Side-chain replacements in a minibinder against a DUF4367 protein

The target is a DUF4367 domain-containing protein from Terriglobia, possibly a single domain of it: MRSMRISFFLVAGMAALWTGCGPDSQPAAAPVAEKVASPKPADDSRFFPKTDLVETKVIDSELMGKKFMPGGTLAHYKRGTVEFDMFVAKTTDGAYLLPDWSKVLTDAKLVASFGGYYGTDAGRPVFVFARGKWIVGIAGLQEKDADAEARVLANRIE

The starting design is a minibinder of 93 residues: NLEGIKISIEKIYNDDGKVLLKITLESSFDDRKKVLEFDYDPDGRVDLRDIAKFFVYHFFPDNKELIDRLKMDEASYRTEDGNDVLPVTVYKV

In silico complex, binder last:
């Protein structure tokens, strides 16, 4: 029988810890603190410019469908007949993820004056860059328009 | 001897008085050197530390794991003839 060897020493350790607590147990006012693990990414939609904004979404992981990306926030825009998205995600170092982006973008080109890449992901234009702990980008705009929007967005990130 | 990637960013002026940045990266791992000149956005919308890290990752991707141990250090400011020298981070491995 395999189940017998592990259970018993955990019980003994826990009992000893609780008897070491102070005699004043707790107030009856143990408000139910939210002990549930919440989704990791915060809602960072505050960074997105409001003009032409249609909606925002918080994505739990793999932002933009990329396995190397964390979770983050998406914004969808409609400007006349043109639709585009902005994205932002917090990480330890945004620039560290840029090489991974360069490997998945078709025809990725260096945008030296901005410190990022412009290329194509499955036929869709992507402009991606970093700002401190943030990995940030714009999908669906041609390079000139994406560059202009990226400068506005970068100025809004803290 | 220090080993790593040395970064130098200089502000320069072309014949029209336009401000450019000149970035120099020198790798002691394999003796590679990269030099670029590009337009500078003087309103500060792009952080030069992010640009420096980007160029390190772009030109020396095969050293990415070693670069993870490096820290950007803002301790150095150097003045050169007629140009401001932005903070330079010296990486150690």
């Amino acid at each position: 029988m395999r189940s017998m060897r592990i259970s018993f020493f955990l019980v003994a350790g826990m009992a000893a810890l609780w008897t070491g607590c102070g005699p004043d147990s707790q107030p009856a006012a143990a408000p139910v603190a939210e002990k549930v693990a919440s989704p990791k990414p915060a809602d960072d939609s505050r960074f997105f410019p409001k003009t032409d904004l249609v909606e925002t979404k918080v994505i739990d992981s793999e932002l933009m469908g990329k396995k190397f990306m964390p979770g983050g926030t998406l914004a969808h825009y409609k400007r006349g007949t043109v639709e585009f998205d902005m994205f932002v995600a917090k990480t330890t170092d945004g620039a560290y993820l840029l090489p991974d982006w360069s490997k998945v973008l078709t025809d990725a080109k260096l945008v030296a004056s901005f410190g990022g890449y412009y290329g194509t992901d499955a036929g869709r234009p992507v402009f991606v860059f970093a700002r401190g702990k943030w990995i940030v980008g714009i999908a669906g705009l041609q390079e000139k328009d994406a560059d202009a929007e990226a400068r506005v967005l970068a100025n809004r990130i803290e | 001897n220090l080993e790593g990637i040395k970064i130098s960013i200089e502000k320069i002026y072309n014949d029209d008085g336009k401000v450019l940045l000149k970035i120099t990266l020198e790798s002691s791992f394999d003796d590679r050197k990269k030099v670029l000149e590009f337009d500078y956005d003087p309103d500060g919308r792009v952080d030069l530390r992010d640009i420096a890290k980007f160029f390190v990752y772009h030109f020396f991707p095969d050293n990415k794991e070693l670069i993870d141990r490096l820290k950007m250090d803002e301790a150095s400011y150097r003045t050169e003839d007629g140009n401001d020298v932005l903070p330079v981070t010296v990486y150690k491995v």

On the target, the site centres on a largely nonpolar patch formed by Leu98, Leu110, Gly115, Gly116 and Tyr117. Beside it runs a helix bearing Ala95, Tyr96 and Pro99, and around it lie the charges of Asp93, Asp100, Lys103, Arg131 and Arg151. The binder lays its first helix across this surface, with further contacts from its second helix, its third strand and a loop. All structures here are predicted, and each effect reflects a computed assessment of the interface, not a measurement. Each step is made on the current lead, the best design so far, and compared with it.

1. His58→Glu, in the binder's first helix, ranks far worse. The histidine rests against target Leu110 and Tyr117 and hydrogen-bonds to the tyrosine, whereas the variant cannot be placed reliably on the target. A carboxylate probably makes a poor substitute for the ring, since it covers less surface and is costly to bury beside a leucine. The starting design remains the current lead.

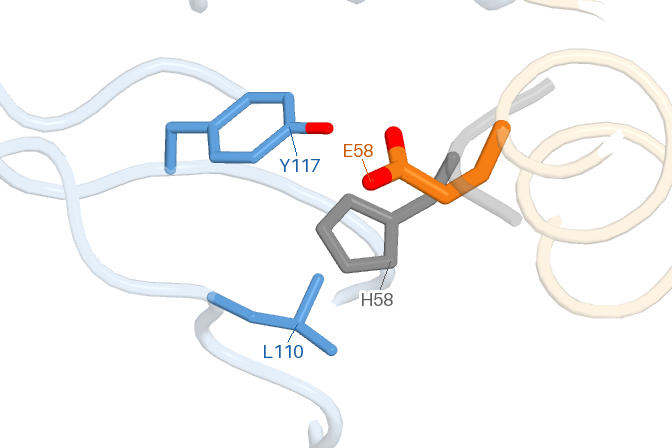
His58→Glu beside target Leu110 and Tyr117, with the old side chain in gray, the new one in orange and target residues in blue. The close-ups each come from a single predicted structure, whose polar contacts are dashed; the text counts only contacts that most of the models share.

2. Phe54→Tyr in the first helix and Asp68→Tyr in the second together rank worse. Tyr54 keeps the phenylalanine's contacts with the central patch and adds a hydrogen bond to the backbone of target Gly116, but position 68 loses its hold on target Tyr96. The binder shifts, and its Phe55 leaves target Leu110. The new bond may not repay the cost of burying a hydroxyl, though either replacement could be responsible.

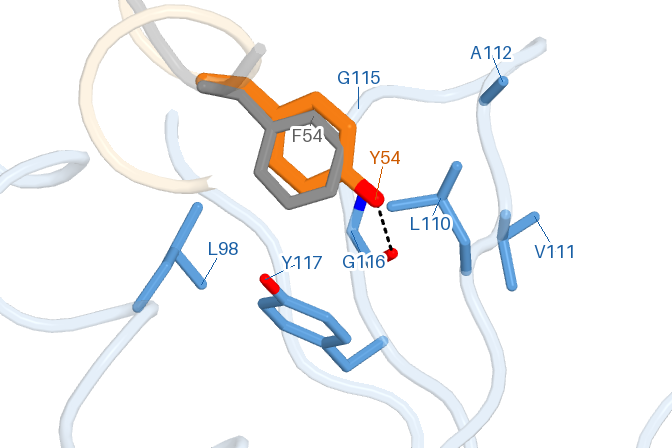
Phe54→Tyr among target Leu98, Leu110, Gly115, Gly116 and Tyr117.

3. With Asp50→Leu and Tyr57→Phe, both in the first helix, the design ranks far worse. Asp50 lies against target Arg131 and hydrogen-bonds to the backbone of target Gly132, while Tyr57 hydrogen-bonds to target Asp93. Neither new side chain can form such bonds, which may explain why no dependable binding arrangement emerges.

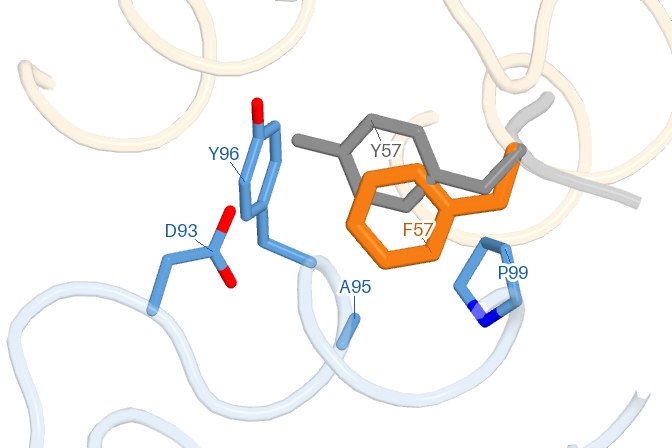
Tyr57→Phe, overlaid on the earlier pose, near target Asp93, Ala95, Tyr96 and Pro99.

4. Asp39→Ser in the third strand and Asp68→Met in the second helix leave the ranking about the same. Ser39 only grazes target Ser113, where the aspartate had no lasting contact, and Met68 leans on target Tyr96 as Asp68 did. Although the binder shifts, position 68 seems able to do without its charge in this setting. Neither replacement is kept.

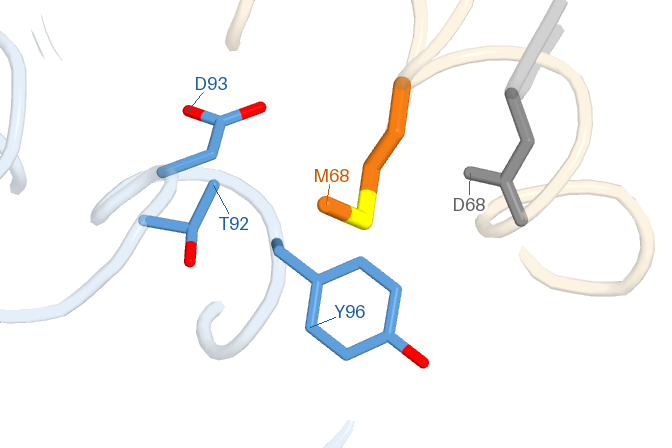
Asp68→Met near target Thr92, Asp93 and Tyr96, with the old binder overlaid on the new pose.

5. The first-helix pair Asp50→Asn and Phe55→Trp ranks worse. Asparagine removes a negative charge next to target Arg131, and tryptophan brings a larger ring to the spot where Phe55 meets target Leu110 and Ala112. Lost attraction and crowding are both plausible, but the variant's placement is too uncertain to tell them apart.

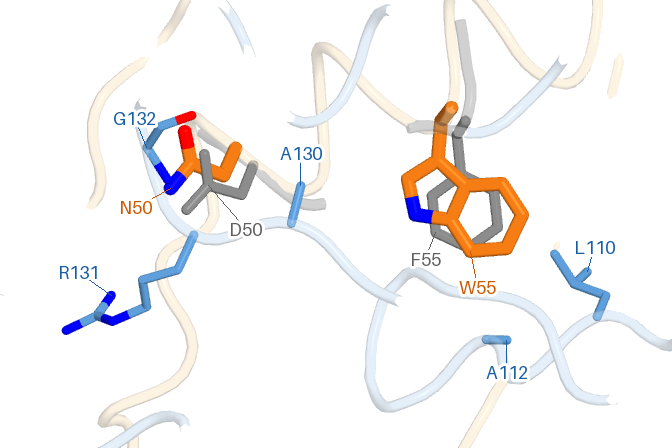
Asp50→Asn and Phe55→Trp, overlaid on the earlier pose, with target Leu110, Ala112, Arg131 and Gly132.

6. His58→Phe, combined with Lys64→Leu in the second helix, ranks far worse. Phenylalanine retains a ring but cannot hydrogen-bond to target Tyr117. Leucine can reproduce neither the lysine's salt bridge to target Asp100 nor its hydrogen bond to the backbone of target Tyr96. No convincing complex is predicted, suggesting that nonpolar bulk does not make up for these polar links.

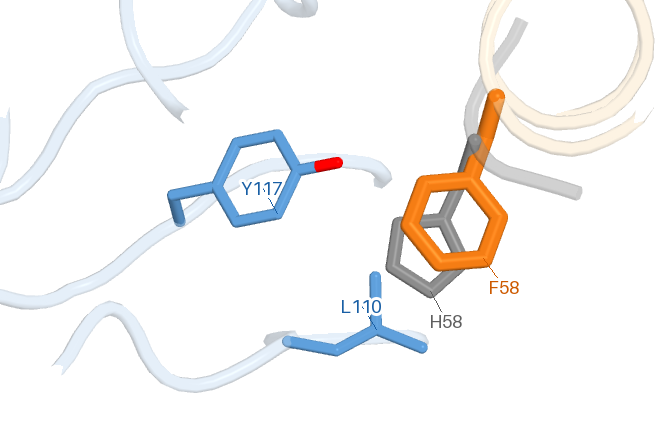
His58→Phe next to target Leu110 and Tyr117.

7. Making Asp50→Phe and Phe54→Met in the first helix gives a design that ranks far worse. The first puts a bulky hydrophobic ring at the polar contact with target Arg131 and Gly132. The second puts a flexible chain where a flat ring lay over target Gly115 and Gly116, whose lack of side chains lets a ring approach the backbone closely. Either could account for the absence of a well-defined pose.

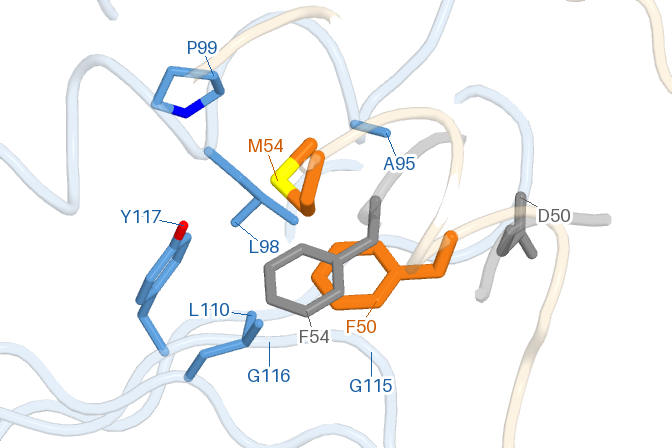
Phe54→Met and Asp50→Phe, with target residues including Leu98, Leu110, Gly115, Gly116 and Tyr117.

8. His58→Glu, now joined by Asn63→Asp in the loop between the helices, ranks far worse. Asn63 has no stable partner on the target, and the variant has no trustworthy placement. As step 1 shows, replacing the histidine at target Leu110 and Tyr117 with glutamate is enough for a drop of this kind.

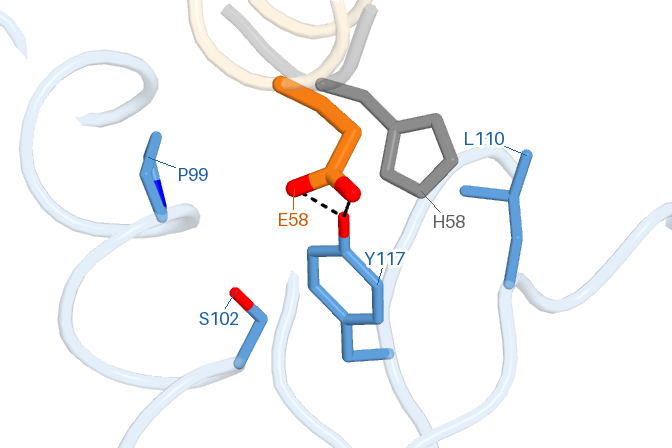
His58→Glu with target Pro99, Ser102, Leu110 and Tyr117.

9. Pro61→Lys, in the same loop, ranks better. The proline makes no persistent contact, but in a shifted pose the lysine lies against target Pro99 and its backbone hydrogen-bonds to target Lys103. Removing proline frees the backbone and restores an amide hydrogen, which may help the loop settle against the target helix. This variant becomes the current lead.

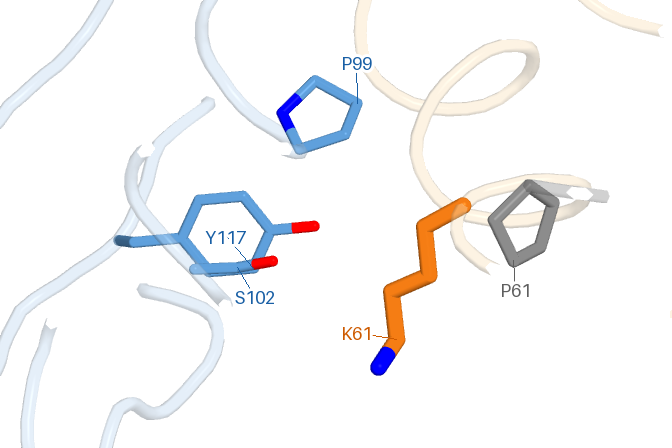
Pro61→Lys near target Pro99, Ser102 and Tyr117.

10. Phe54→Tyr and Lys61→Tyr together rank far worse than the current lead. Tyr54 again bonds to the backbone of target Gly116, while Tyr61 touches target Pro99 and Lys103 without the loop's hydrogen bond. Binder Lys53 and Asp68 also lose their packing against target Ala95 and Tyr96, respectively. Both designs with Tyr54 thus fall behind, but neither isolates its effect.

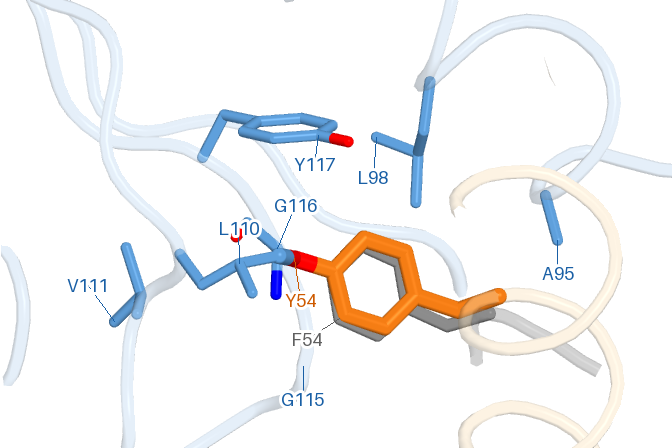
Phe54→Tyr with target Ala95, Leu98, Leu110, Gly116 and Tyr117.

11. The design carrying Ile5→Met in the first strand and Lys64→Arg in the second helix ranks better. Position 5 has no regular contact with the target before or after. Lys64 touches target Tyr96 and pairs with target Asp100, whereas Arg64 holds no steady partner in this model. The contacts therefore do not explain the gain. Both replacements join Lys61 in the current lead.

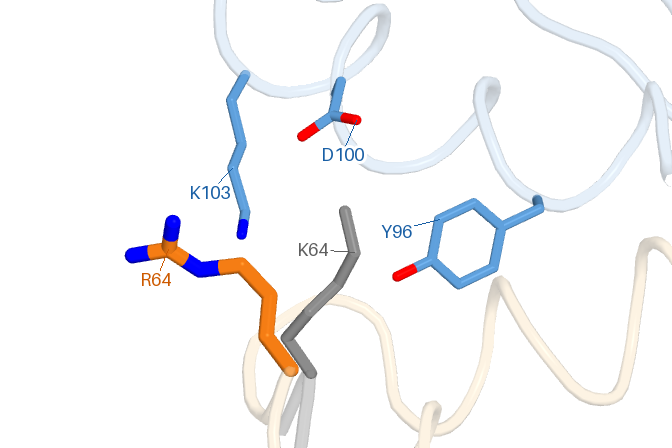
Lys64→Arg near target Tyr96, Asp100 and Lys103.

12. On its own, the loop replacement Lys61→Asp ranks far worse. The contact with target Pro99 and the backbone hydrogen bond give way to salt bridges from binder Asp61 and Asp62 to target Lys103. The binder moves, and its Ile67 and Asp68 come away from target Tyr96. The new charge pairs appear to be bought at the expense of more valuable packing by the second helix.

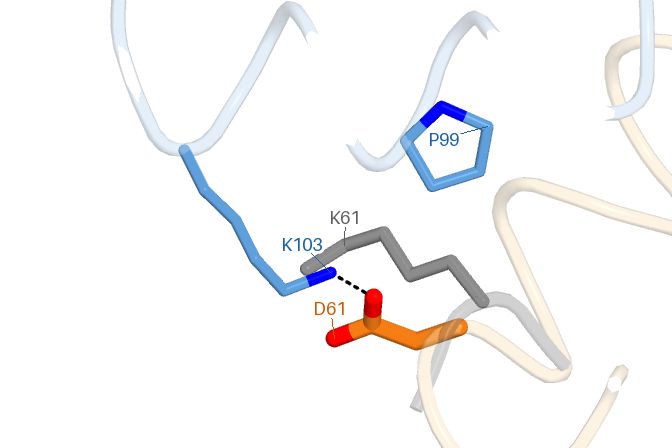
Lys61→Asp beside target Pro99 and Lys103, with the old binder overlaid on the new pose.

13. Tyr57→Lys in the first helix ranks worse. The lysine still reaches target Ala95, Tyr96 and Pro99, and it turns the hydrogen bond with target Asp93 into a salt bridge. The partners are the same, so the difference probably lies in shape: a broad, rigid ring covers this helical surface better than a thin, mobile chain.

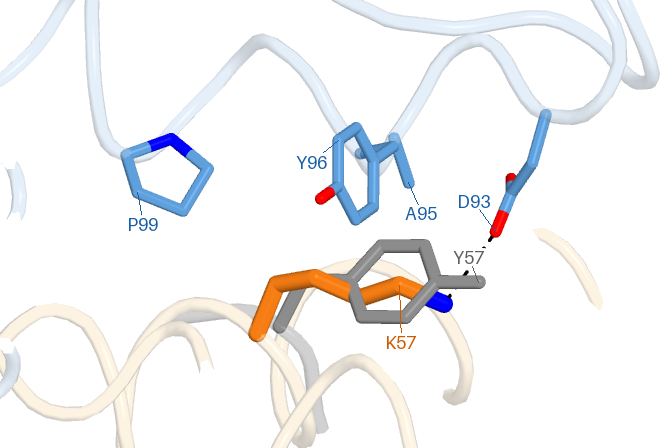
Tyr57→Lys among target Asp93, Ala95, Tyr96 and Pro99, with the old binder overlaid on the new pose.

14. When Lys61→Glu is paired with Asp68→Glu, the design ranks worse. Glu61 merely brushes target Pro99, and Glu68 loses the aspartate's packing and hydrogen bond with target Tyr96. As in step 12, the pose changes so that binder Asp62 pairs with target Lys103 and binder Ile67 leaves target Tyr96. The resemblance points to the acid at position 61, though Glu68 may contribute.

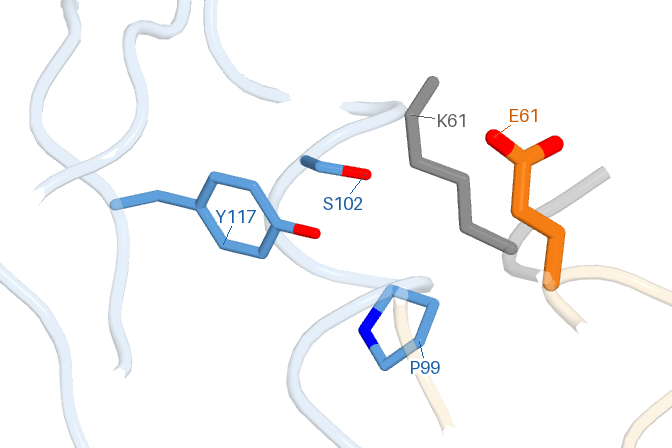
Lys61→Glu near target Pro99, Ser102 and Tyr117.

15. Val46→Ala, in the loop before the first helix, and His58→Pro rank far worse in combination. Val46 only skims target Ser113 and Arg131, so the proline is the likelier cause. It cannot hydrogen-bond to target Tyr117 as histidine does, and it may distort the helix. The variant's position on the target is unresolved.

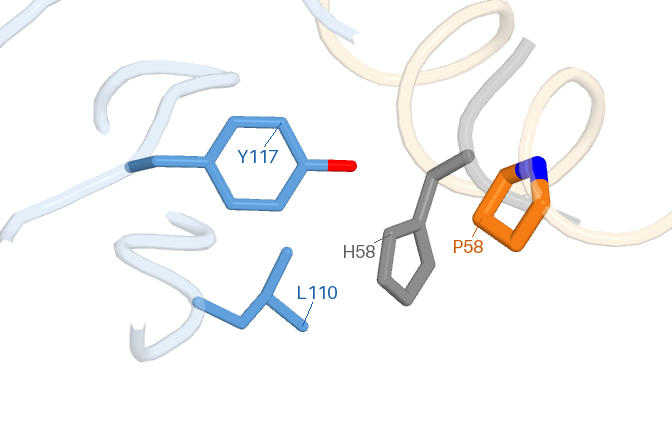
His58→Pro, overlaid on the earlier pose, beside target Leu110 and Tyr117.

16. With Lys53→Trp in the first helix, the binder ranks worse. The lysine runs along target Asp93 and Ala95 and forms a salt bridge with the aspartate, while tryptophan keeps only a glancing contact with the alanine. This acidic edge seems to suit a slender, positive side chain better than a large ring.

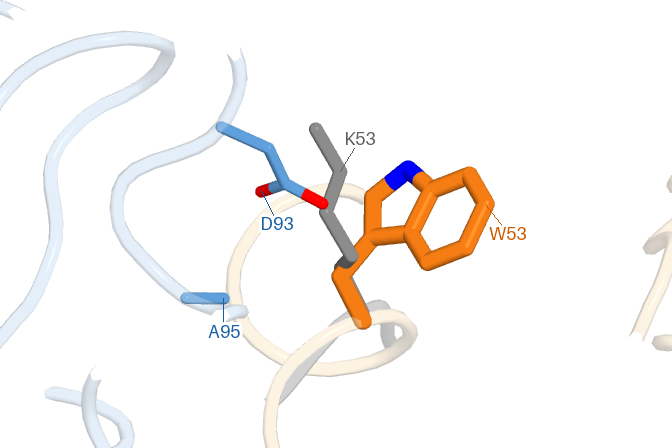
Lys53→Trp next to target Asp93 and Ala95.

17. Gly4→Leu in the first strand and Leu36→Asn in the third together rank better, and both are kept. Neither position engages the target before or after, so direct contacts offer no explanation. The pose does shift, and leucine generally favors a strand more than glycine does, so an indirect effect through the binder's fold is possible.

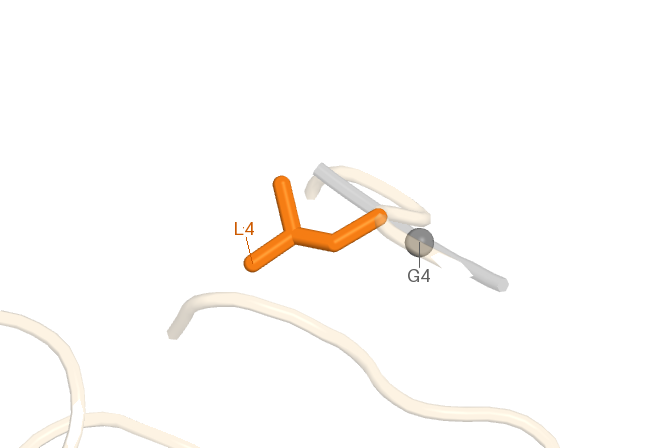
Gly4→Leu, with no target residue near enough to be drawn.

The best design comes from step 17 and ranks far better than the start, with a confidently predicted interface. It carries Gly4→Leu, Ile5→Met, Leu36→Asn, Pro61→Lys and Lys64→Arg.

Its sequence is: NLELMKISIEKIYNDDGKVLLKITLESSFDDRKKVNEFDYDPDGRVDLRDIAKFFVYHFFKDNRELIDRLKMDEASYRTEDGNDVLPVTVYKV

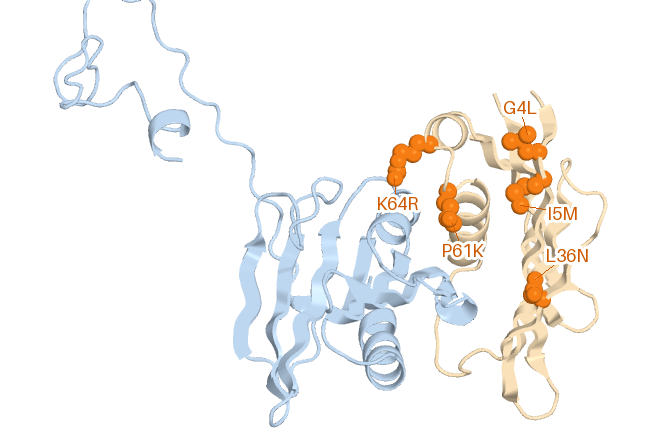
The whole final complex, with the target in pale blue, the binder in pale orange and the side chains that differ from the start as orange spheres.

Against this target, the predictions favor a binder whose first helix carries the interface with three rings. Phe54 covers the glycine-lined patch, Tyr57 lies along the target helix and bonds to target Asp93, and His58 meets target Leu110 and bonds to target Tyr117. Charged side chains flank them, Asp50 at target Arg131 and Gly132, and Lys53 at target Asp93. Single replacements support the choices at positions 53, 57 and 58, while the case for Asp50, Phe54 and the neighbouring Phe55 rests on paired ones.

At the rim, the predictions favor lysine at position 61, against target Pro99, and a second helix that keeps Ile67 and Asp68 on target Tyr96. The final model also pairs binder Arg64 with target Asp100 and binder Asp41 with target Arg151. The changes to avoid are acids at positions 58 and 61, lysine in place of the ring at 57, and nonpolar side chains in place of the first helix's polar links. An added salt bridge or hydrogen bond need not improve predicted binding when existing packing is lost, and positions away from the interface can still affect the ranking.